Nanobody mutations at the surface of a Desulforamulus polymerase beta domain

The target is the DNA polymerase beta domain region of a protein from Desulforamulus, and the sequence used may be a single domain of that protein. The site combines two helical stretches with their neighbouring loops, where nonpolar side chains lie beside several acidic ones.

Target sequence: MDQLPVNITQALEAFCQELRLKLPDNIVEMRLFGSVAKGLAAPDSDIDVLIVLKNKNELAKEIILDTQVEINLKYNVFISIVLKSQNEFTYPIFRQSLFFRNLQEEGVRL

The binder is a nanobody of 113 residues, with this starting sequence: QVQLQESGGGLVQAGGSLRLSCAASGNTYSLKIMGWYRQAPGKEREFVAAINTGGQTEYADSVKGRFTISRDNAKNTVYLQMNSLKPEDTAVYYCASLSRGYWGQGTQVTVSS

Predicted starting complex, target first:
């Protein structure tokens, strides 16, 4: 992620670090996508993050939401989450979608 | 300001059980997600379990099936029932608010063979 605004870089590092601390055995992967992943970020750009969970349960969702709000406020950024379970992420109809193709071509593993 | 106080640690034989308690006091109405972490000597702190106000839970893989987190919202107390204890469970156990970043001072659990 070369040439990103410092606050975006700091927010991504903190966000990933916090979630790995809070959900270490449920997070399968996290990927950056959208304009920030393509290096087209403006200071007010959304930071689009895909999170894949082993188990998409209500507590995991609450932890992710609370962390998103905390980081957005602290770093003055706009993290936006796409949340998928491992099953949803591997389902054939999803993997044939335009979203998945764009993610594979432009997404950055976090 | 919130205070978190752990109790119930101690020495136990492998295969045994312990129940940890964490009493929260002070301005507690914003404590939604509570949990337990542990830190063994020379290791980084690791997640053990978490619970929200509705009783939904999350566990580290290393403790699933052996540990049970629970809470009593009326008493502002969180519990960790630890069964089938192993020497590798030896650590200082910390109560934490995952939402607000509050930590207790820790309670030692030592599991002997």
């Amino acid at each position: 992620m070369d040439q990103l605004p410092v606050n975006i870089t700091q927010a991504l590092e903190a966000f990933c670090q916090e979630l790995r601390l809070k959900l270490p055995d449920n997070i399968v992967e996290m990927r950056l996508f959208g304009s920030v992943a393509k290096g087209l970020a403006a200071p007010d750009s959304d930071i689009d993050v895909l999170i894949v969970l082993k188990n998409k349960n209500e507590l995991a969702k609450e932890i992710i939401l609370d962390t998103q709000v905390e980081i957005n406020l602290k770093y003055n950024v706009f993290i936006s989450i796409v949340l998928k379970s491992q099953n949803e992420f591997t389902y054939p109809i999803f993997r044939q979608s335009l979203f998945f193709r764009n993610l594979q071509e432009e997404g950055v593993r976090l | 300001q919130v205070q978190l106080q752990e109790s119930g640690g101690g020495l136990v034989q492998a295969g045994g059980s312990l129940r940890l308690s964490c009493a929260a006091s002070g301005n507690t109405y914003s404590l939604k997600i509570m949990g337990w972490y542990r830190q063994a000597p020379g290791k980084e702190r690791e997640f053990v379990a978490a619970i929200n106000t509705g009783g939904q839970t999350e566990y580290a893989d290393s403790v699933k099936g052996r540990f049970t987190i629970s809470r009593d919202n009326a008493k502002n107390t969180v519990y960790l029932q630890m069964n089938s204890l192993k020497p590798e469970d030896t650590a200082v156990y910390y109560c934490a608010s995952l939402s607000r970043g509050y930590w207790g001072q820790g309670t030692q659990v030592t599991v002997s063979s």

All contacts and outcomes described here are computed rather than measured, by predicting each structure and evaluating its interface.

In the starting model, the binder's CDR1 and CDR2 loops meet the target helix running through Glu58 to Asp66. Binder Lys32 forms a salt bridge with target Asp66, and binder Ile33 rests on target Leu59, Glu62 and Ile63. Nearby, the binder's framework residues Tyr37, Phe47 and Asp61 contact target Leu21, Pro24 and Asp25 respectively, while Leu98 of CDR3 lies against target Lys22. Every mutation is in the binder. Each candidate is built from, and compared with, the working design, meaning the best one so far.

Ala50Ser + Glu58Leu, both in CDR2, scores above the starting design and becomes the working design. Binder Glu58 lies against target Leu23, Asn26 and Leu59 and hydrogen bonds to target Asn26 and Asn57. The leucine gives up those bonds and settles on target Leu59 and Ala60, which suggests that nonpolar packing suits this spot better than a partly buried carboxylate. Binder Ser50 grazes target Leu59, as the alanine does, and also Ile63. The share of each mutation in the gain is unknown.

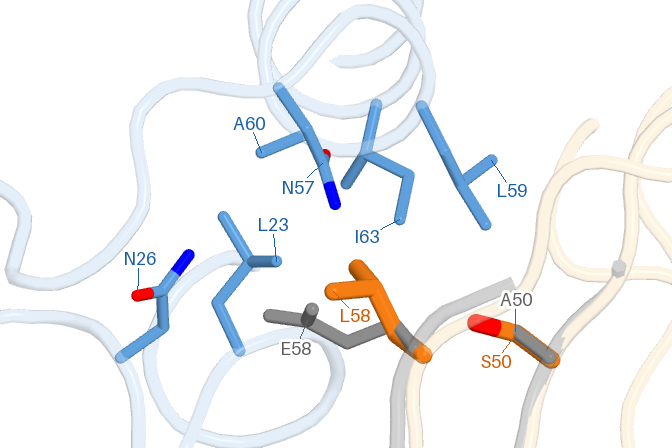
Glu58Leu and Ala50Ser near target Asn26, Leu59, Ala60 and Ile63, with old side chains in gray, new ones in orange and target residues in blue. In every panel, a dashed line is a polar contact in that particular model; a bond that most other predictions lack is treated as absent in the text.

With Ser50Met + Gln56Tyr, the modelled interaction gets much weaker. In the working design, binder Ser50 sits just within reach of target Leu59 and Ile63, and binder Gln56 leans on target Glu58. Both replacements are bulkier and may crowd CDR2 against the helix, but the candidate cannot be placed reliably on the target, so its new contacts are unknown.

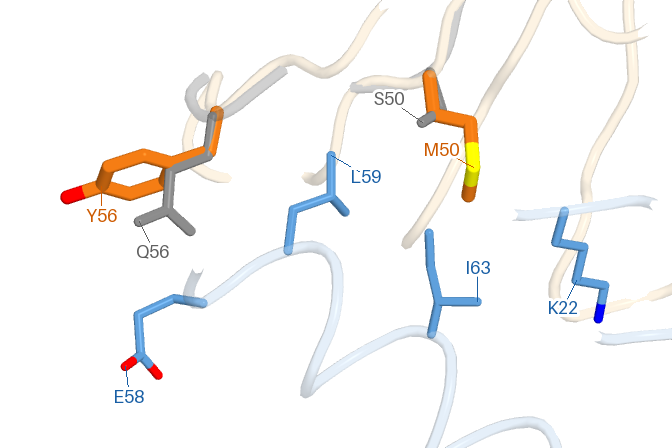
Gln56Tyr and Ser50Met overlaid on the earlier design's pose, beside target Glu58, Leu59 and Ile63.

Ile33Leu + Leu58Gln + Ser99Lys comes out far behind in the prediction. It alters all three CDRs, reshaping the side chain on target Leu59, Glu62 and Ile63, putting an amide where leucine covers target Leu59 and Ala60, and removing the serine that hydrogen bonds to target Asp66. Lysine could in principle pair with that aspartate, but no dependable structure emerges to show it.

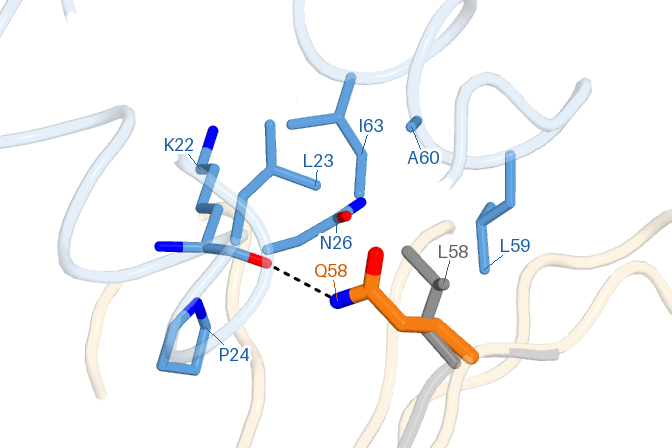
Leu58Gln with target Leu23, Asn26, Leu59 and Ala60.

The CDR3 pair Leu98Asp + Ser99Arg is predicted to destabilize the complex severely. Binder Leu98 lies along target Lys22, with a backbone hydrogen bond to it, and binder Ser99 bonds to target Asp66. The new charges look complementary to those partners, yet the binder's position becomes uncertain. Nonpolar packing and a short polar side chain may fit here better than nominal charge pairs.

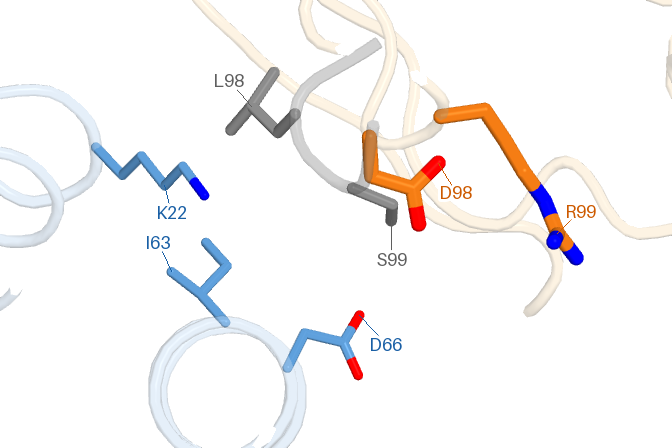
Leu98Asp and Ser99Arg superimposed on the earlier pose, with target Lys22, Ile63 and Asp66.

Leu58Val + Ser99Tyr scores far below the working design and yields no trustworthy arrangement. Valine is shorter than leucine and may fall short of target Leu59 and Ala60. Tyrosine keeps a hydroxyl but carries it much farther from the backbone than serine does, which could cost the hydrogen bond to target Asp66.

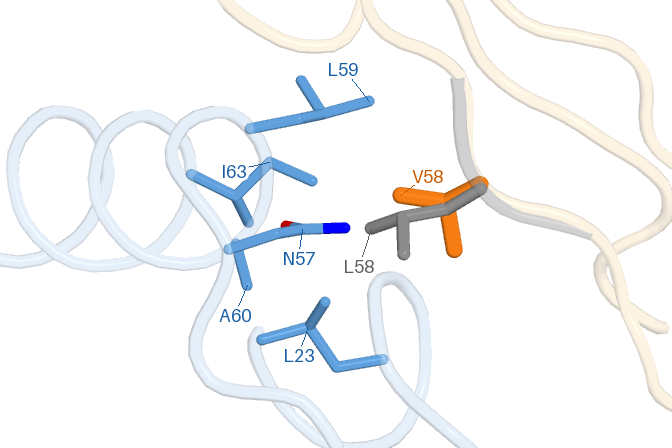
Leu58Val set onto the earlier pose, near target Leu23, Leu59 and Ala60.

For Thr57Asp + Leu58Ile + Leu98Ile, the modelled interaction is much weaker, and the new contacts are unresolved. Binder Thr57 only brushes target Asn57 and Leu59, and aspartate would bring negative charge toward an already acidic helix. The isoleucines stay nonpolar but branch closer to the backbone, possibly disturbing the fit that the leucines have on target Leu59, Ala60 and Lys22.

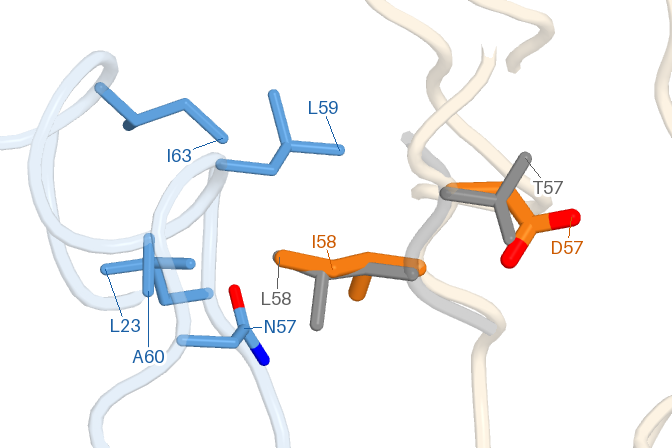
Leu58Ile and Thr57Asp beside target Asn57, Leu59 and Ala60.

Ser50Glu + Asn52Tyr + Leu58Phe falls far behind in the prediction. All three original residues touch target Leu59, and binder Asn52 also hydrogen bonds to target Glu62. A carboxylate and two aromatic rings may be more than the space around that leucine can hold, although the modelled complex is too uncertain to confirm a clash.

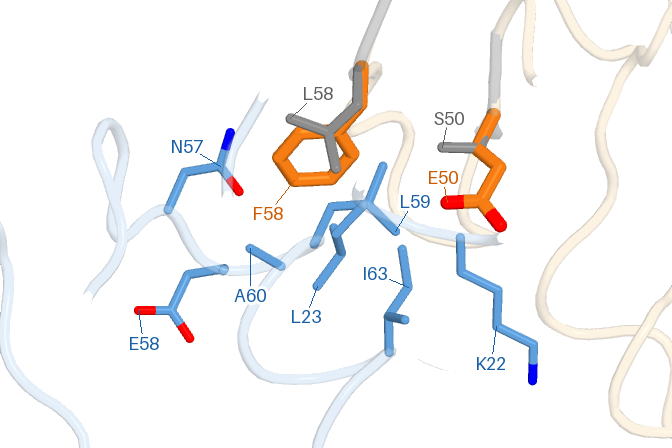
Leu58Phe and Ser50Glu overlaid on the earlier pose, with target Leu59, Ala60 and Ile63.

Ile33Met + Ser50Thr + Leu58Ile is predicted to destabilize the complex greatly, leaving no clear binding orientation. Each mutation roughly preserves polarity, but all three reshape side chains that meet target Leu59, with target Ala60 and Ile63 alongside. This patch appears sensitive to shape as well as to chemical class.

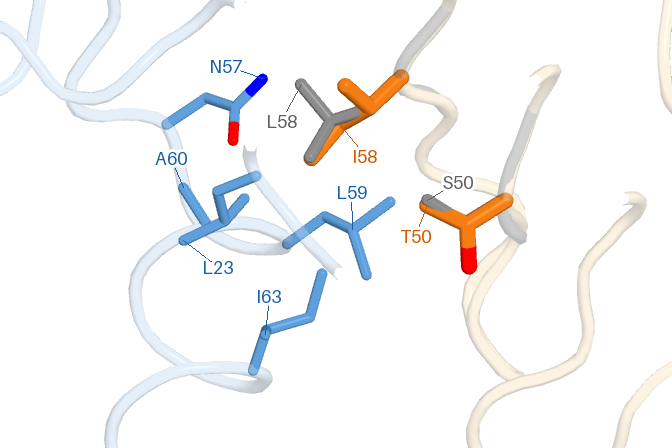
Leu58Ile and Ser50Thr placed on the earlier pose, near target Leu59, Ala60 and Ile63.

Ile33Leu + Ile51Gln + Leu58Phe scores far below the working design. Binder Ile51 has only slight contact with target Leu59, so a polar residue there might act by loosening the nanobody's own packing beneath CDR2. The other two mutations replace side chains that sit directly on the target helix. Without a reliable structure, these explanations remain open.

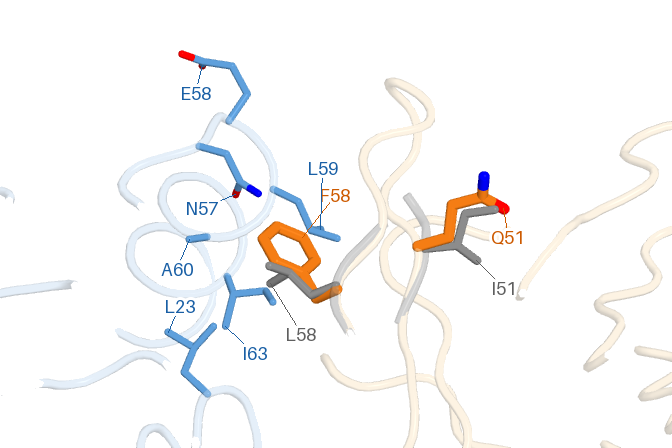
Leu58Phe and Ile51Gln superimposed on the earlier pose, beside target Asn57, Glu58, Leu59 and Ala60.

Leu58Arg + Leu98Ile makes the modelled interaction much weaker, and the binder finds no settled position. Arginine puts a long, charged side chain where leucine meets nonpolar target Leu59 and Ala60, plausibly a poor match. The altered branching at binder position 98, next to target Lys22, may also contribute.

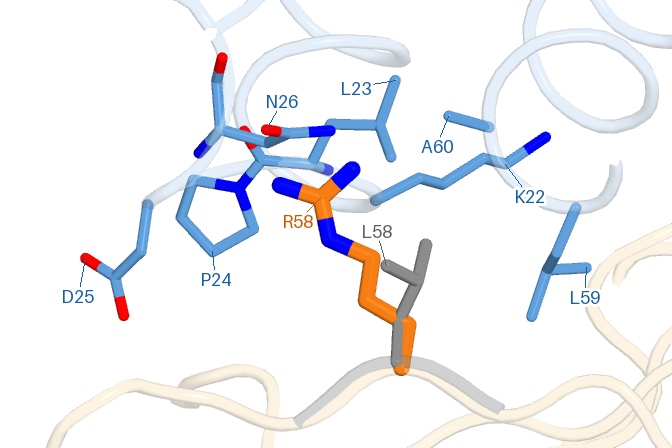
Leu58Arg on the earlier pose, with target Leu23, Asp25, Asn26, Leu59 and Ala60.

With Ile33Thr + Ser50Ala, the candidate comes out far behind in the prediction and has no dependable placement. Alanine merely restores the starting residue at a position of light contact. Suspicion therefore falls mainly on threonine, which offers target Leu59, Glu62 and Ile63 less nonpolar surface than isoleucine does, though it is not tested alone.

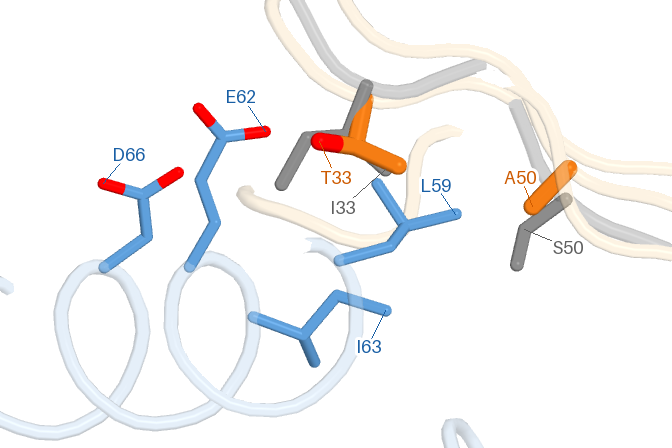
Ile33Thr and Ser50Ala with target Leu59, Glu62, Ile63 and Asp66.

Lys32Ser + Ile51Leu is predicted to destabilize the complex sharply, and the resulting geometry is uncertain. In the working design at this stage, binder Lys32 only grazes target Glu62 and binder Ile51 only grazes target Leu59, so direct contacts do not explain the size of the loss. Removing a positive charge near the acidic helix is one possible cause, and shifting the base of CDR2 is another.

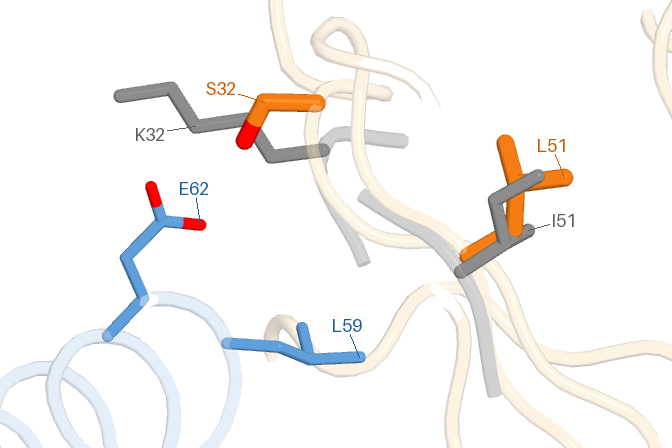
Lys32Ser and Ile51Leu near target Leu59 and Glu62.

Ile33Val + Leu58Asn scores far below the working design, with no interface reliable enough to inspect. Valine trims a carbon from the side chain lying on target Leu59, Glu62 and Ile63. Asparagine resembles leucine in outline but offers a polar amide to target Leu59 and Ala60. Together they probably leave the helix less well covered.

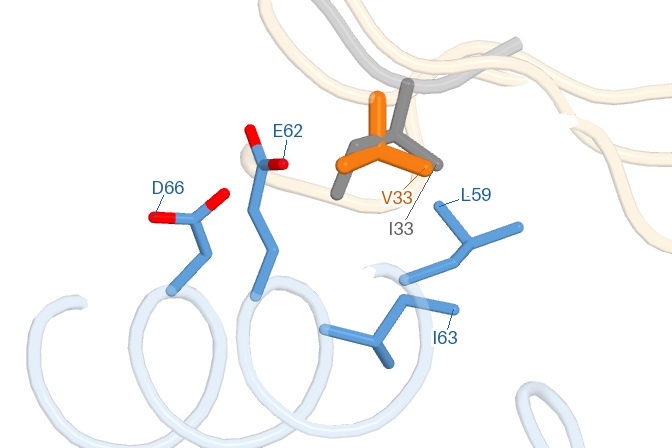
Ile33Val beside target Leu59, Glu62, Ile63 and Asp66.

Thr28Ser + Gly54Lys comes out ahead in the prediction, and both mutations join the working design. Neither position, in CDR1 and CDR2 respectively, holds a steady target contact before or after. Elsewhere, target Asp66 changes partners, regaining its salt bridge with binder Lys32 and losing its hydrogen bond with binder Ser99. The benefit may be indirect, through loop conformation or added positive charge near an acidic surface.

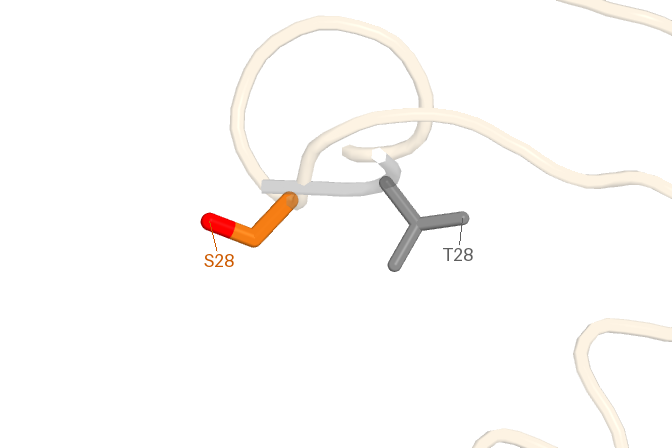
Thr28Ser, with no target residue close enough to be drawn.

With Lys32Arg + Gln56Asn + Arg100Gly, the modelled interaction gets stronger, and all three are carried forward. Binder Arg32 keeps the salt bridge to target Asp66 and extends to target Glu62, as its broad guanidinium group allows. Binder Asn56 rests on target Leu59, where the glutamine only skims target Glu58 and Leu59, and binder Thr57 gains a backbone hydrogen bond to target Asn57. Binder Gly100 makes no steady contact, so the arginine's salt bridge to target Glu70 is lost. The gains apparently outweigh that loss, but no single mutation can take the credit.

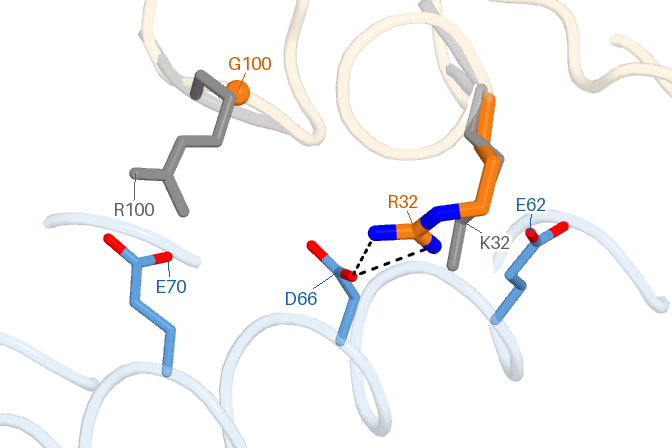
Lys32Arg and Arg100Gly with target Glu62, Asp66 and Glu70.

Ser28Thr + Thr53Arg scores far below the updated working design and cannot be positioned with confidence. Neither binder Ser28 nor Thr53 touches the target steadily, so contacts offer no explanation. The first mutation restores the starting residue, while the second adds a large side chain that might distort CDR2.

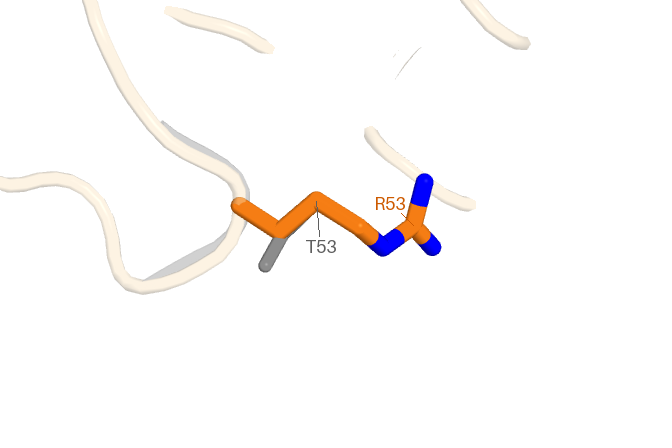
Thr53Arg overlaid on the earlier pose, with no target residue near enough to draw.

Asn52Ile + Leu58Trp is predicted to destabilize the complex by a wide margin. Isoleucine cannot reproduce the side-chain hydrogen bonding of binder Asn52, whose partner is target Glu62, and tryptophan is much larger than the leucine on target Leu59 and Ala60. Either could be responsible, and the candidate's own contacts are unresolved.

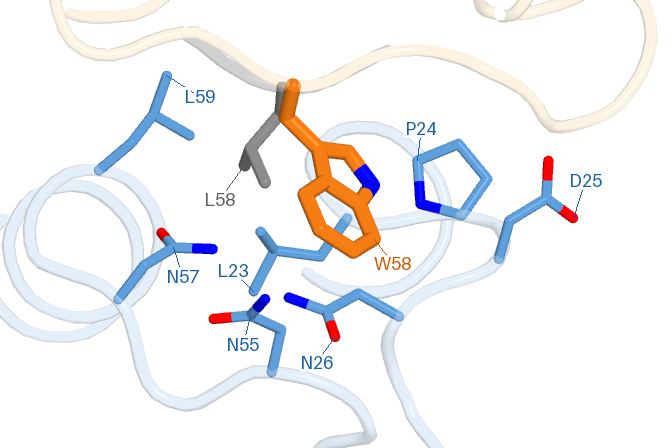
Leu58Trp among target Leu23, Pro24, Asn26, Asn57 and Leu59.

The best design overall carries Thr28Ser + Lys32Arg + Ala50Ser + Gly54Lys + Gln56Asn + Glu58Leu + Arg100Gly. It scores far above the starting design, and its interface is predicted with confidence.

Final sequence: QVQLQESGGGLVQAGGSLRLSCAASGNSYSLRIMGWYRQAPGKEREFVASINTKGNTLYADSVKGRFTISRDNAKNTVYLQMNSLKPEDTAVYYCASLSGGYWGQGTQVTVSS

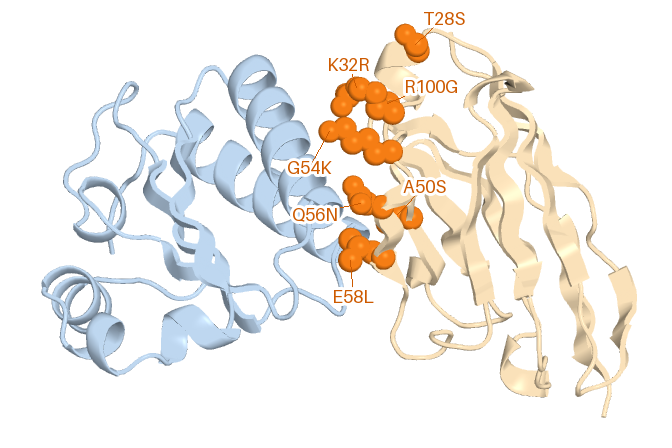
The whole final complex, with the target in pale blue, the binder in pale orange and side chains that differ from the start as orange spheres.

Against this target, the predictions favor a binder that covers the nonpolar patch of the helix and pairs with the acids beside it. Binder Leu58 covers target Leu59 and Ala60, and binder Ile33 lies on target Glu62 and Ile63. A positive side chain at binder position 32, arginine in the best design, serves target Glu62 and Asp66. Compact polar residues suit the CDR2 positions around them: binder Asn52 and Asn56 rest on target Leu59, the former also bonding to target Glu62, and the backbone of binder Thr57 bonds to target Asn57.

On the other side of the site, the favored design keeps binder Leu98 on target Lys22, along with the framework contacts of Tyr37, Phe47 and Asp61 to target Leu21, Pro24 and Asp25. Those framework residues are never varied, so their preferences are untested.

The predictions argue against bulk at binder positions 50, 52 and 99, and against replacing binder Ile33, Leu58 or Leu98, even with close chemical relatives. Positive charge is no general remedy for the acidic surface, since candidates adding it at binder positions 53, 58 or 99 fall far behind. Because every candidate combines mutations, these cautions apply most firmly to the combinations tried and only tentatively to any one residue.